Student: The target is the putative tail fiber protein gp53-like C-terminal domain-containing protein from Paludibacterium.

Target sequence: MSKVLGSQIQVGASGTAANNLVLDASANNGTASLYMGAPGTPSVPVAMINSLGQLGLGSLGAGSGVVTNANGTAIQLPGGFILQFCTSALIAGNSSTTITFPTPFPTAFVAGVSSCSGSDNSARGANIGNPTKTQMTLFSNTAASGYYFWFAIGN

Starting minibinder: MRRRRRARALSRSIRRQLRAAIAALEELERVPVSDVLKRAISKMLKALREALDGGDPSNPNQKLYIKD

Co-folded model of the target and the binder:
């Protein structure tokens, strides 16, 4: 049995870099990345392990697999899916607001869920419409102002 | 605002896409995550599974939208 010591390992010898797989720990900071490409030159990000041993998938969050910003949280799922969620700003009764996603879906919005964040017995989730890769609209159809949890999944 | 697609059957293509999304959520459900993330995953899983079963959501305070 042998061991190999190095900062990068390439599997494949194609002249086309995107056909080769690289394991890269060359940052020397307790992180590692897996990508298709040439050593040090990622073409297609696959995964990253951060210094806490946590797995990030794809390129989301510079490889961490999570984006958190003023619009909410997005997490990378297997298979290229992204789950995004937050609580809306206050929506006036019988009004609507645009929800901008923390990150654009690369390919398509698939589904969304909303629910009222209160314990009102007559409460309803906001209707959802007009989804794009970057946003959707929440429509309140109750007279009371309210906050709504929302979730979106897509790829 | 009219209710979205409650009365319509999902196409085979859309059902396949929903099953793929469910599988992705289930993969991550097996990983220790924060309570907020666990709750987000659980809510989306429940909504998508109910949509595939052809029924209305069991929680009337939630709204589901599936893009055709």
């Amino acid at each position: 049995m042998s061991k190999v010591l190095g900062s990068q390992i390439q599997v494949g010898a194609s002249g086309t870099a995107a056909n080769n797989l690289v394991l890269d720990a060359s940052a020397n900071n307790g992180t590692a990345s897996l990508y298709m490409g040439a050593p040090g030159t990622p073409s297609v990000p696959v995964a990253m392990i951060n210094s806490l041993g946590q797995l990030g998938l794809g390129s989301l969050g510079a490889g961490s697999g999570v984006v958190t910003n003023a619009n909410g949280t997005a997490i990378q799922l297997p298979g290229g899916f992204i789950l995004q969620f937050c609580t809306s700003a206050l929506i006036a009764g019988n009004s609507s607001t645009t929800i901008t996603f923390p990150t654009p879906f690369p390919t398509a919005f698939v589904a969304g869920v909303s629910s009222c964040s209160g314990s009102d017995n007559s409460a309803r989730g906001a209707n959802i419409g007009n989804p794009t890769k970057t946003q959707m609209t929440l429509f309140s159809n109750t007279a009371a102002s309210g906050y709504y949890f929302w979730f979106a999944i897509g790829n | 605002m009219r209710r979205r697609r409650r009365a319509r059957a999902l196409s085979r293509s859309i059902r396949r896409q929903l099953r793929a999304a469910i599988a992705a959520l289930e993969e991550l459900e097996r990983v220790p995550v924060s309570d907020v993330l666990k709750r987000a995953i659980s809510k989306m899983l429940k909504a998508l599974r109910e949509a595939l079963d052809g029924g209305d959501p069991s929680n009337p305070n939630q709204k589901l939208y599936i893009k055709d």

Tutor: Every structure and change in binding here comes from computation rather than experiment.

Student: What happens with binder substitutions L18->M and A24->N?

Tutor: Computed binding goes down. L18 only grazes target V110, while A24, in the first helix, nestles against target L77, P78 and F81. A larger, polar asparagine may suit that greasy patch poorly, but the candidate has no reliable placement to confirm this.

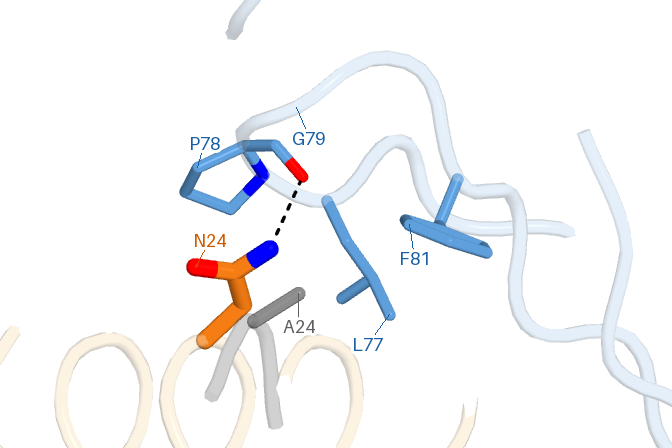
Binder A24->N is shown by target L77, P78 and F81, with the old side chain gray, the new one orange and target residues blue. The close-ups each come from a single predicted structure, whose polar contacts are dashed; the discussion ignores those that don't recur across predictions.

Student: What about L37->I with K63->R?

Tutor: The calculation strongly favors this candidate, which becomes the working design. In the second helix, I37 still touches target I75 but leaves F85. On the binder's strand, R63 keeps the backbone hydrogen bond to target S114 and the packing along G125, A126 and N127, and adds a hydrogen bond to N127, as suits arginine's many donors. Binder I41 and K43 also gain contacts with target I75 and V113, respectively. Either substitution could be responsible.

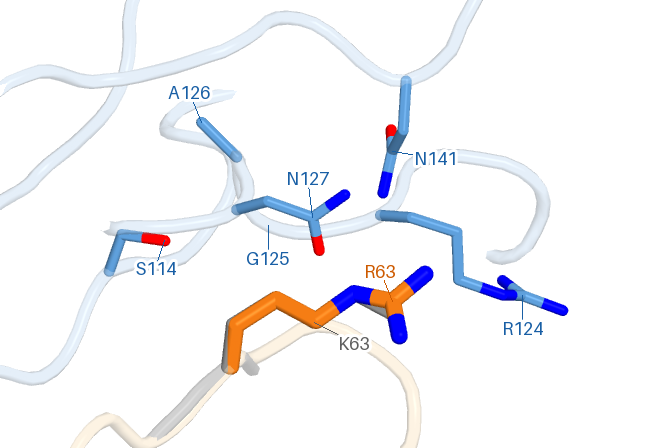
Binder K63->R is shown with target S114, G125, A126 and N127.

Student: And L25->G, N61->I and Q62->G?

Tutor: Computed binding drops sharply, with no dependable pose. In the working design, L25 rests on target L77 and I153, N61 bonds to the backbone of target C116 and G125, and Q62 meets target S115. The glycines probably remove packing and loosen both helix and strand.

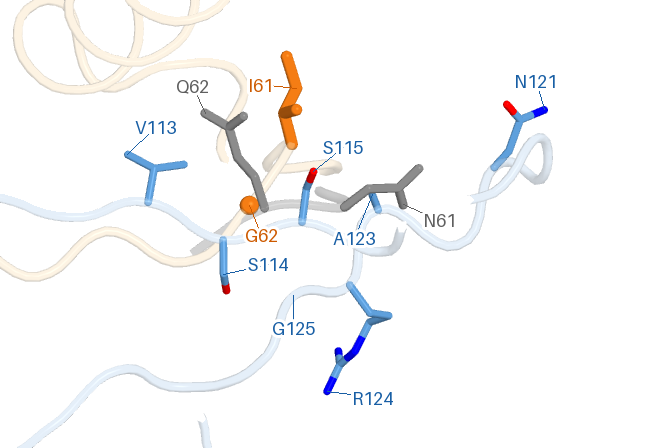
Binder N61->I and Q62->G appear near target S115, A123 and G125.

Student: How do R30->A, N61->K and K67->N fare?

Tutor: Computed binding goes up, and all three are kept. Binder position 30 has no lasting target contact either way. K61 retains the loop's backbone bonds, and its longer side chain comes with packing on target C116 and a hydrogen bond to the S119 backbone. N67 keeps the backbone bond to target V110, now packs there too, and bonds to the F109 backbone. Binder P60 also gains a backbone bond to target G125. Together these plausibly fasten both ends of the strand.

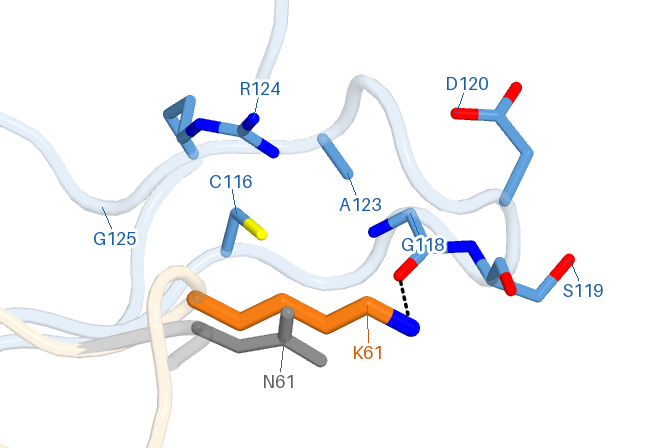
Binder N61->K is drawn with target C116, S119, A123 and G125.

Student: What follows from I37->M, A40->V and K61->W?

Tutor: This candidate is far less likely to bind, by the model, and its position is uncertain. Binder I37 ordinarily lies on target I75, and A40 on F85 and F151, where valine might crowd the fit. Tryptophan may also forfeit lysine's bond to target S119.

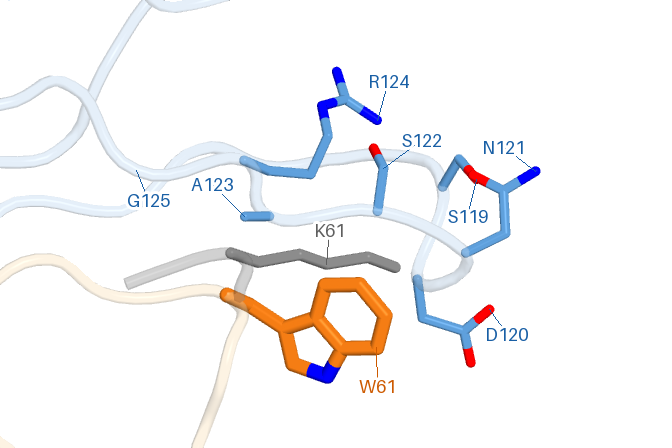
Binder K61->W appears beside target S119, A123 and G125.

Student: What do K43->N and M44->V do?

Tutor: They are heavily disfavored by the calculation. Binder M44 reaches target L83, V113, F151, A152 and I153, whereas V44 reaches only F151. N43 also loses target V113, and binder P60 loses its backbone bond. The shorter side chains seem to leave a hydrophobic surface underfilled, despite new packing by binder A21 and A47.

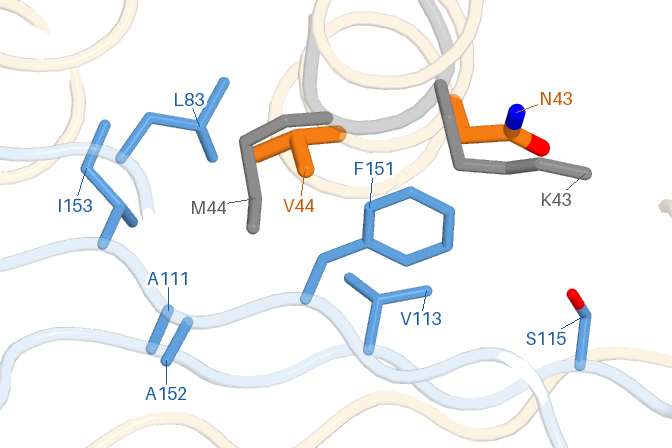
Binder M44->V and K43->N are shown with target L83, V113, F151 and I153.

Student: How about A21->S, E27->A and N67->Y?

Tutor: Computed binding falls steeply, and no convincing complex emerges. Serine would bring a polar group against target F81, alanine would shorten the side chain touching target P78, and tyrosine might sacrifice the bond to target F109. Their effects cannot be separated.

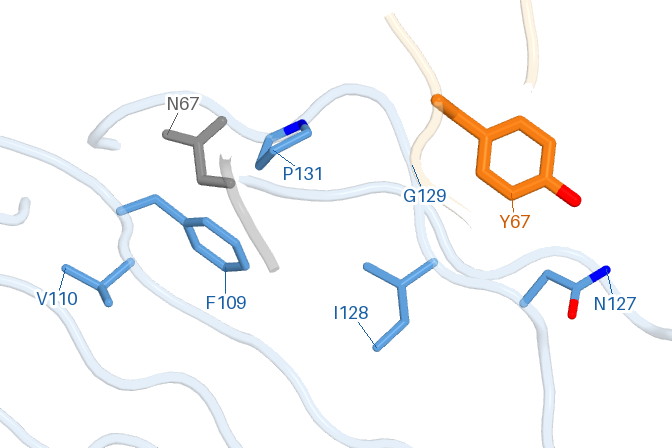
Binder N67->Y is laid onto the earlier design's pose beside target F109 and V110.

Student: And L18->M paired with I37->V?

Tutor: The calculation disfavors the pair. M18 loses leucine's faint touch on target V110, while V37 holds target I75 and regains F85. These contacts do not readily explain the decline.

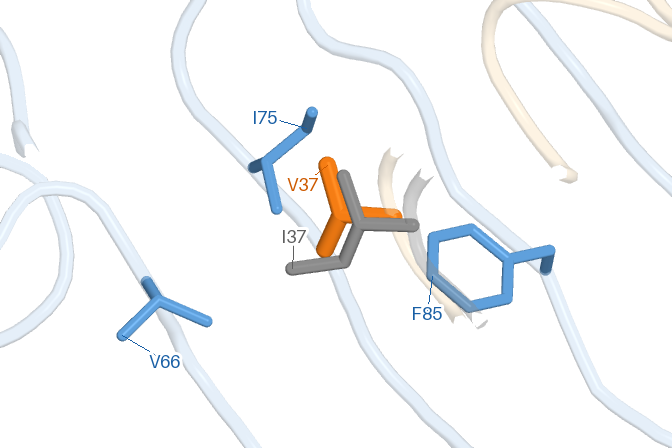
Binder I37->V is drawn near target V66, I75 and F85.

Student: What comes of R2->S and A21->I?

Tutor: Binding becomes much less likely, by the model. Binder position 2 makes no stable contact before or after. I21 extends beyond target F81 to V110 and I153, and binder Q17 picks up F81, but binder A24 loses target L77 and F81. The extra bulk may shift the helix, gaining local contacts at a neighbor's expense.

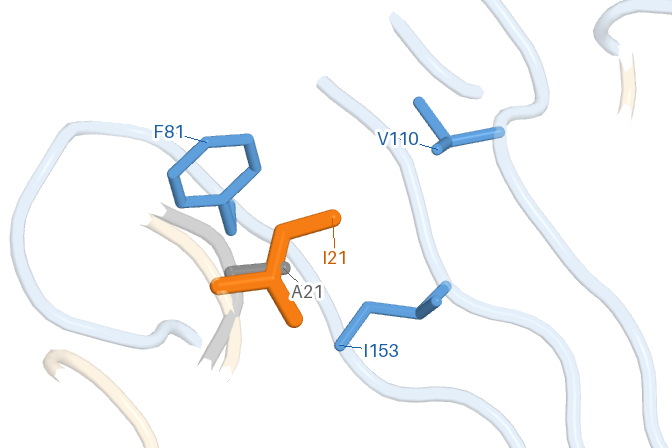
Binder A21->I appears with target F81, V110 and I153.

Student: What about Q17->L and V36->Y?

Tutor: Computed binding decreases. L17 adds target F81 to the existing V110 contact, and Y36 sits on target F85 as valine does. The contacts offer no clear cause.

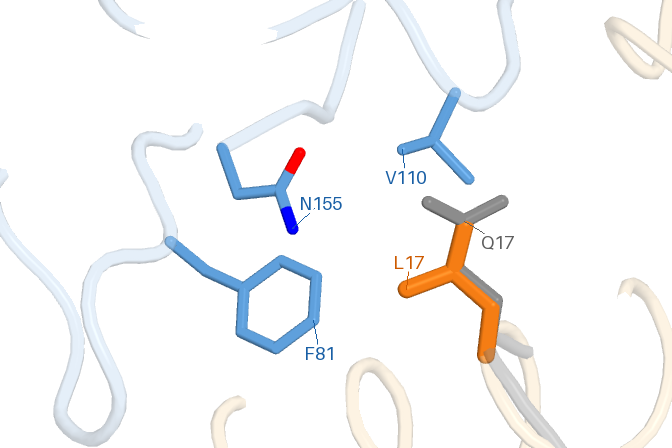
Binder Q17->L is shown by target F81, V110 and N155.

Student: How does the candidate with K61->R, R63->Y and L64->I compare?

Tutor: Computed binding is about level, so the working design stays. R61 bonds to the backbone of target G118 and D120 instead of S119. Y63 gives up the hydrogen bond to target N127, but reaches I128 and removes a positive charge near target R124. Binder position 64 remains marginal. Backbone pairing at 61 and 63 persists, and the other changes may cancel.

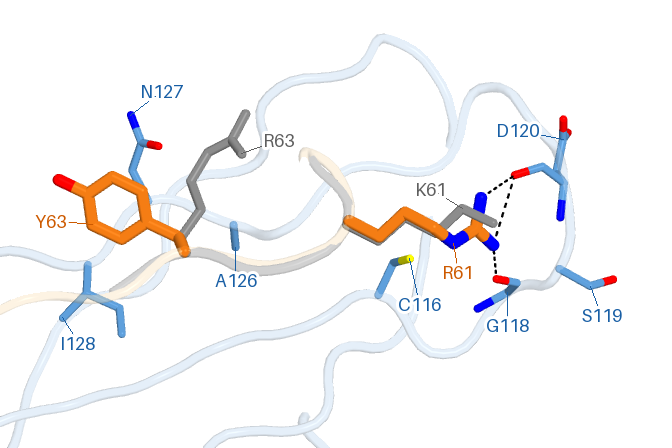
Binder K61->R and R63->Y are drawn with target G118, D120, N127 and I128.

Student: And L18->M, A21->K and R63->V?

Tutor: The calculation strongly disfavors them and yields no trustworthy pose. Lysine puts length and charge where alanine fits against target F81, and valine's side chain cannot hydrogen-bond to target N127. Either could hurt, as could M18.

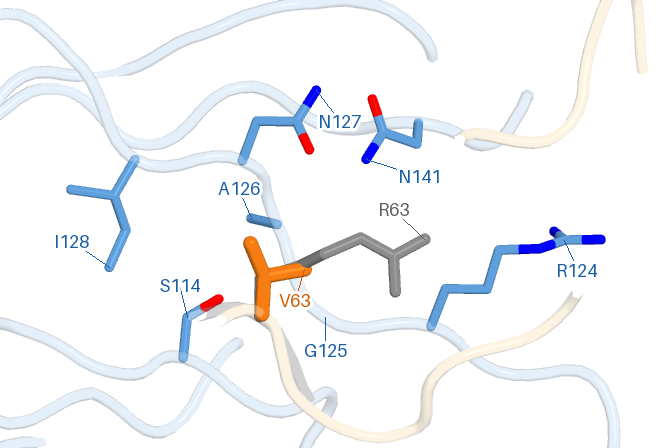
Binder R63->V appears near target S114, A126 and N127.

Student: What happens with L25->R, E27->K and R63->H?

Tutor: Computed binding goes far down, leaving the new contacts unresolved. Arginine at 25 would bring charge to hydrophobic target L77 and I153, a likely penalty. The charge reversal beside target P78 and histidine's shorter reach toward target N127 may contribute.

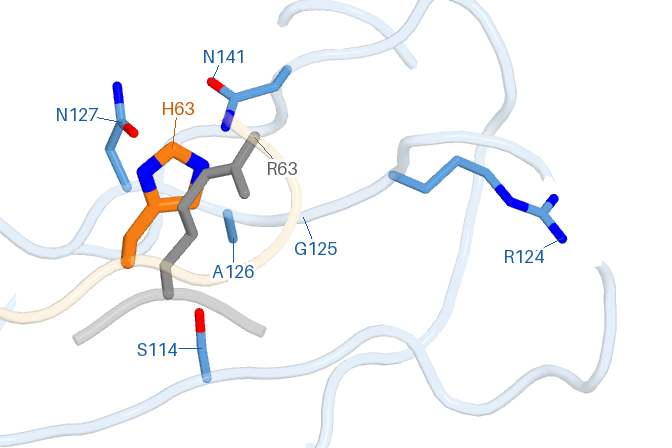
Binder R63->H is shown with target S114, R124 and N127.

Student: What about I41->L and Y65->A?

Tutor: By the model, this candidate is much less likely to bind, and it finds no settled position. Binder I41 normally touches target I75, while Y65 spreads across target F109, I128, G129 and P131. Alanine could keep the backbone bond to target G112, but losing the ring is probably costly.

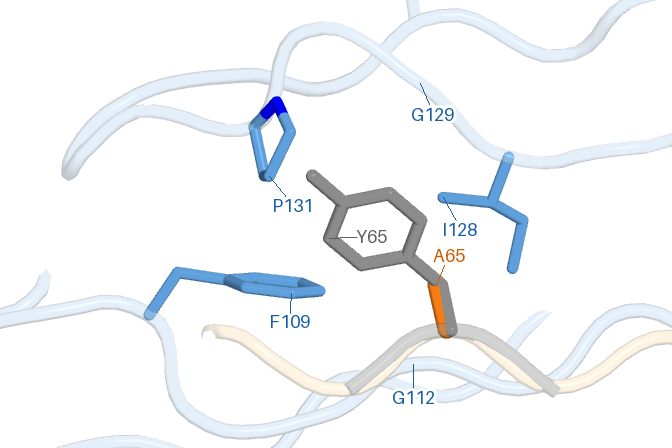
Binder Y65->A is drawn among target F109, G112, I128 and P131.

Student: How do K43->V and Q62->H fare?

Tutor: Computed binding rises, making this the working design. V43 covers target V113 and F151 as lysine does, without the charge. H62 keeps target S115 and adds V113. Better coverage of this hydrophobic area may outweigh the lost backbone bonds from binder P60 to target G125 and binder K61 to target C116. Binder R63 also shifts its packing from target N127 to R124.

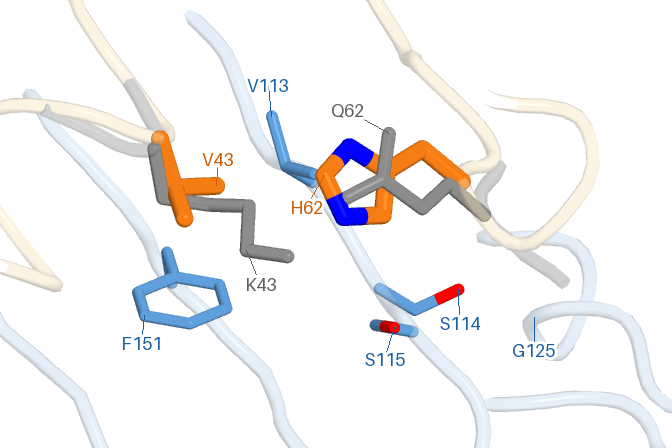
Binder Q62->H and K43->V appear with target V113, S115 and F151.

Student: And A21->F with I41->V?

Tutor: Computed binding plunges, with no credible arrangement. Binder I41 now only brushes target L83, so I suspect the bulky ring replacing A21 against target F81, though neither substitution is isolated.

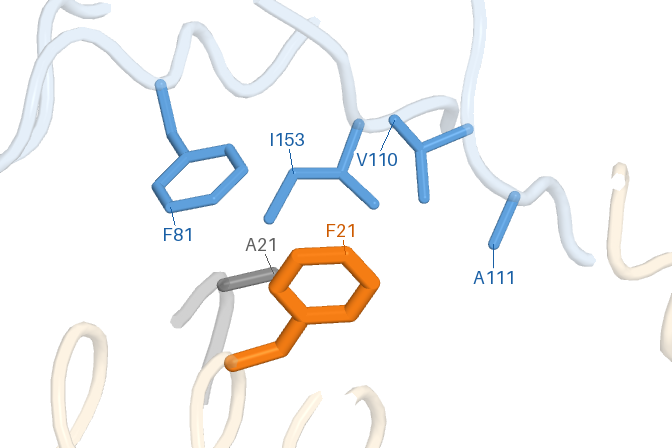
Binder A21->F is shown beside target F81, V110 and I153.

Student: Which design comes out best overall?

Tutor: The one carrying R30->A, L37->I, K43->V, N61->K, Q62->H, K63->R and K67->N, which the calculation favors far above the start.

Final sequence: MRRRRRARALSRSIRRQLRAAIAALEELEAVPVSDVIKRAISVMLKALREALDGGDPSNPKHRLYIND

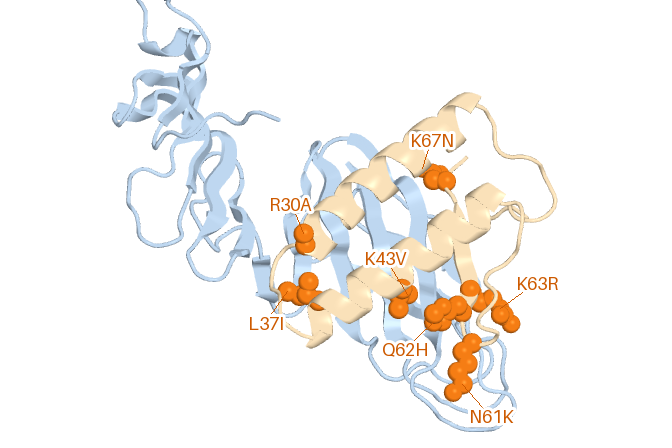
The whole final complex shows the target in pale blue and the binder in pale orange, with side chains that differ from the start as orange spheres.

Student: What does this target want from a binder?

Tutor: The predictions favor two helices fitted to its hydrophobic face. Small binder residues A21 and A24 sit against target F81, and A40 against F85 and F151. Larger nonpolar binder residues L25, I37, V43 and the far-reaching M44 cover the surrounding surface.

They also favor a strand paired with the backbone of target G112 and S114. Along it, binder H62 covers target V113 and S115, and Y65 supplies an aromatic ring by target F109. In the flanking binder loops, they favor a long, basic residue at 61 and a small hydrogen-bonding one at 67. Arginine suits binder position 63, though tyrosine is tolerated alongside R61 and I64.

Candidates with bulk or polarity at the small helix positions, glycine or charge at 25, or shorter side chains at 44 or 65 are disfavored. Because the substitutions come in groups, each preference remains an inference.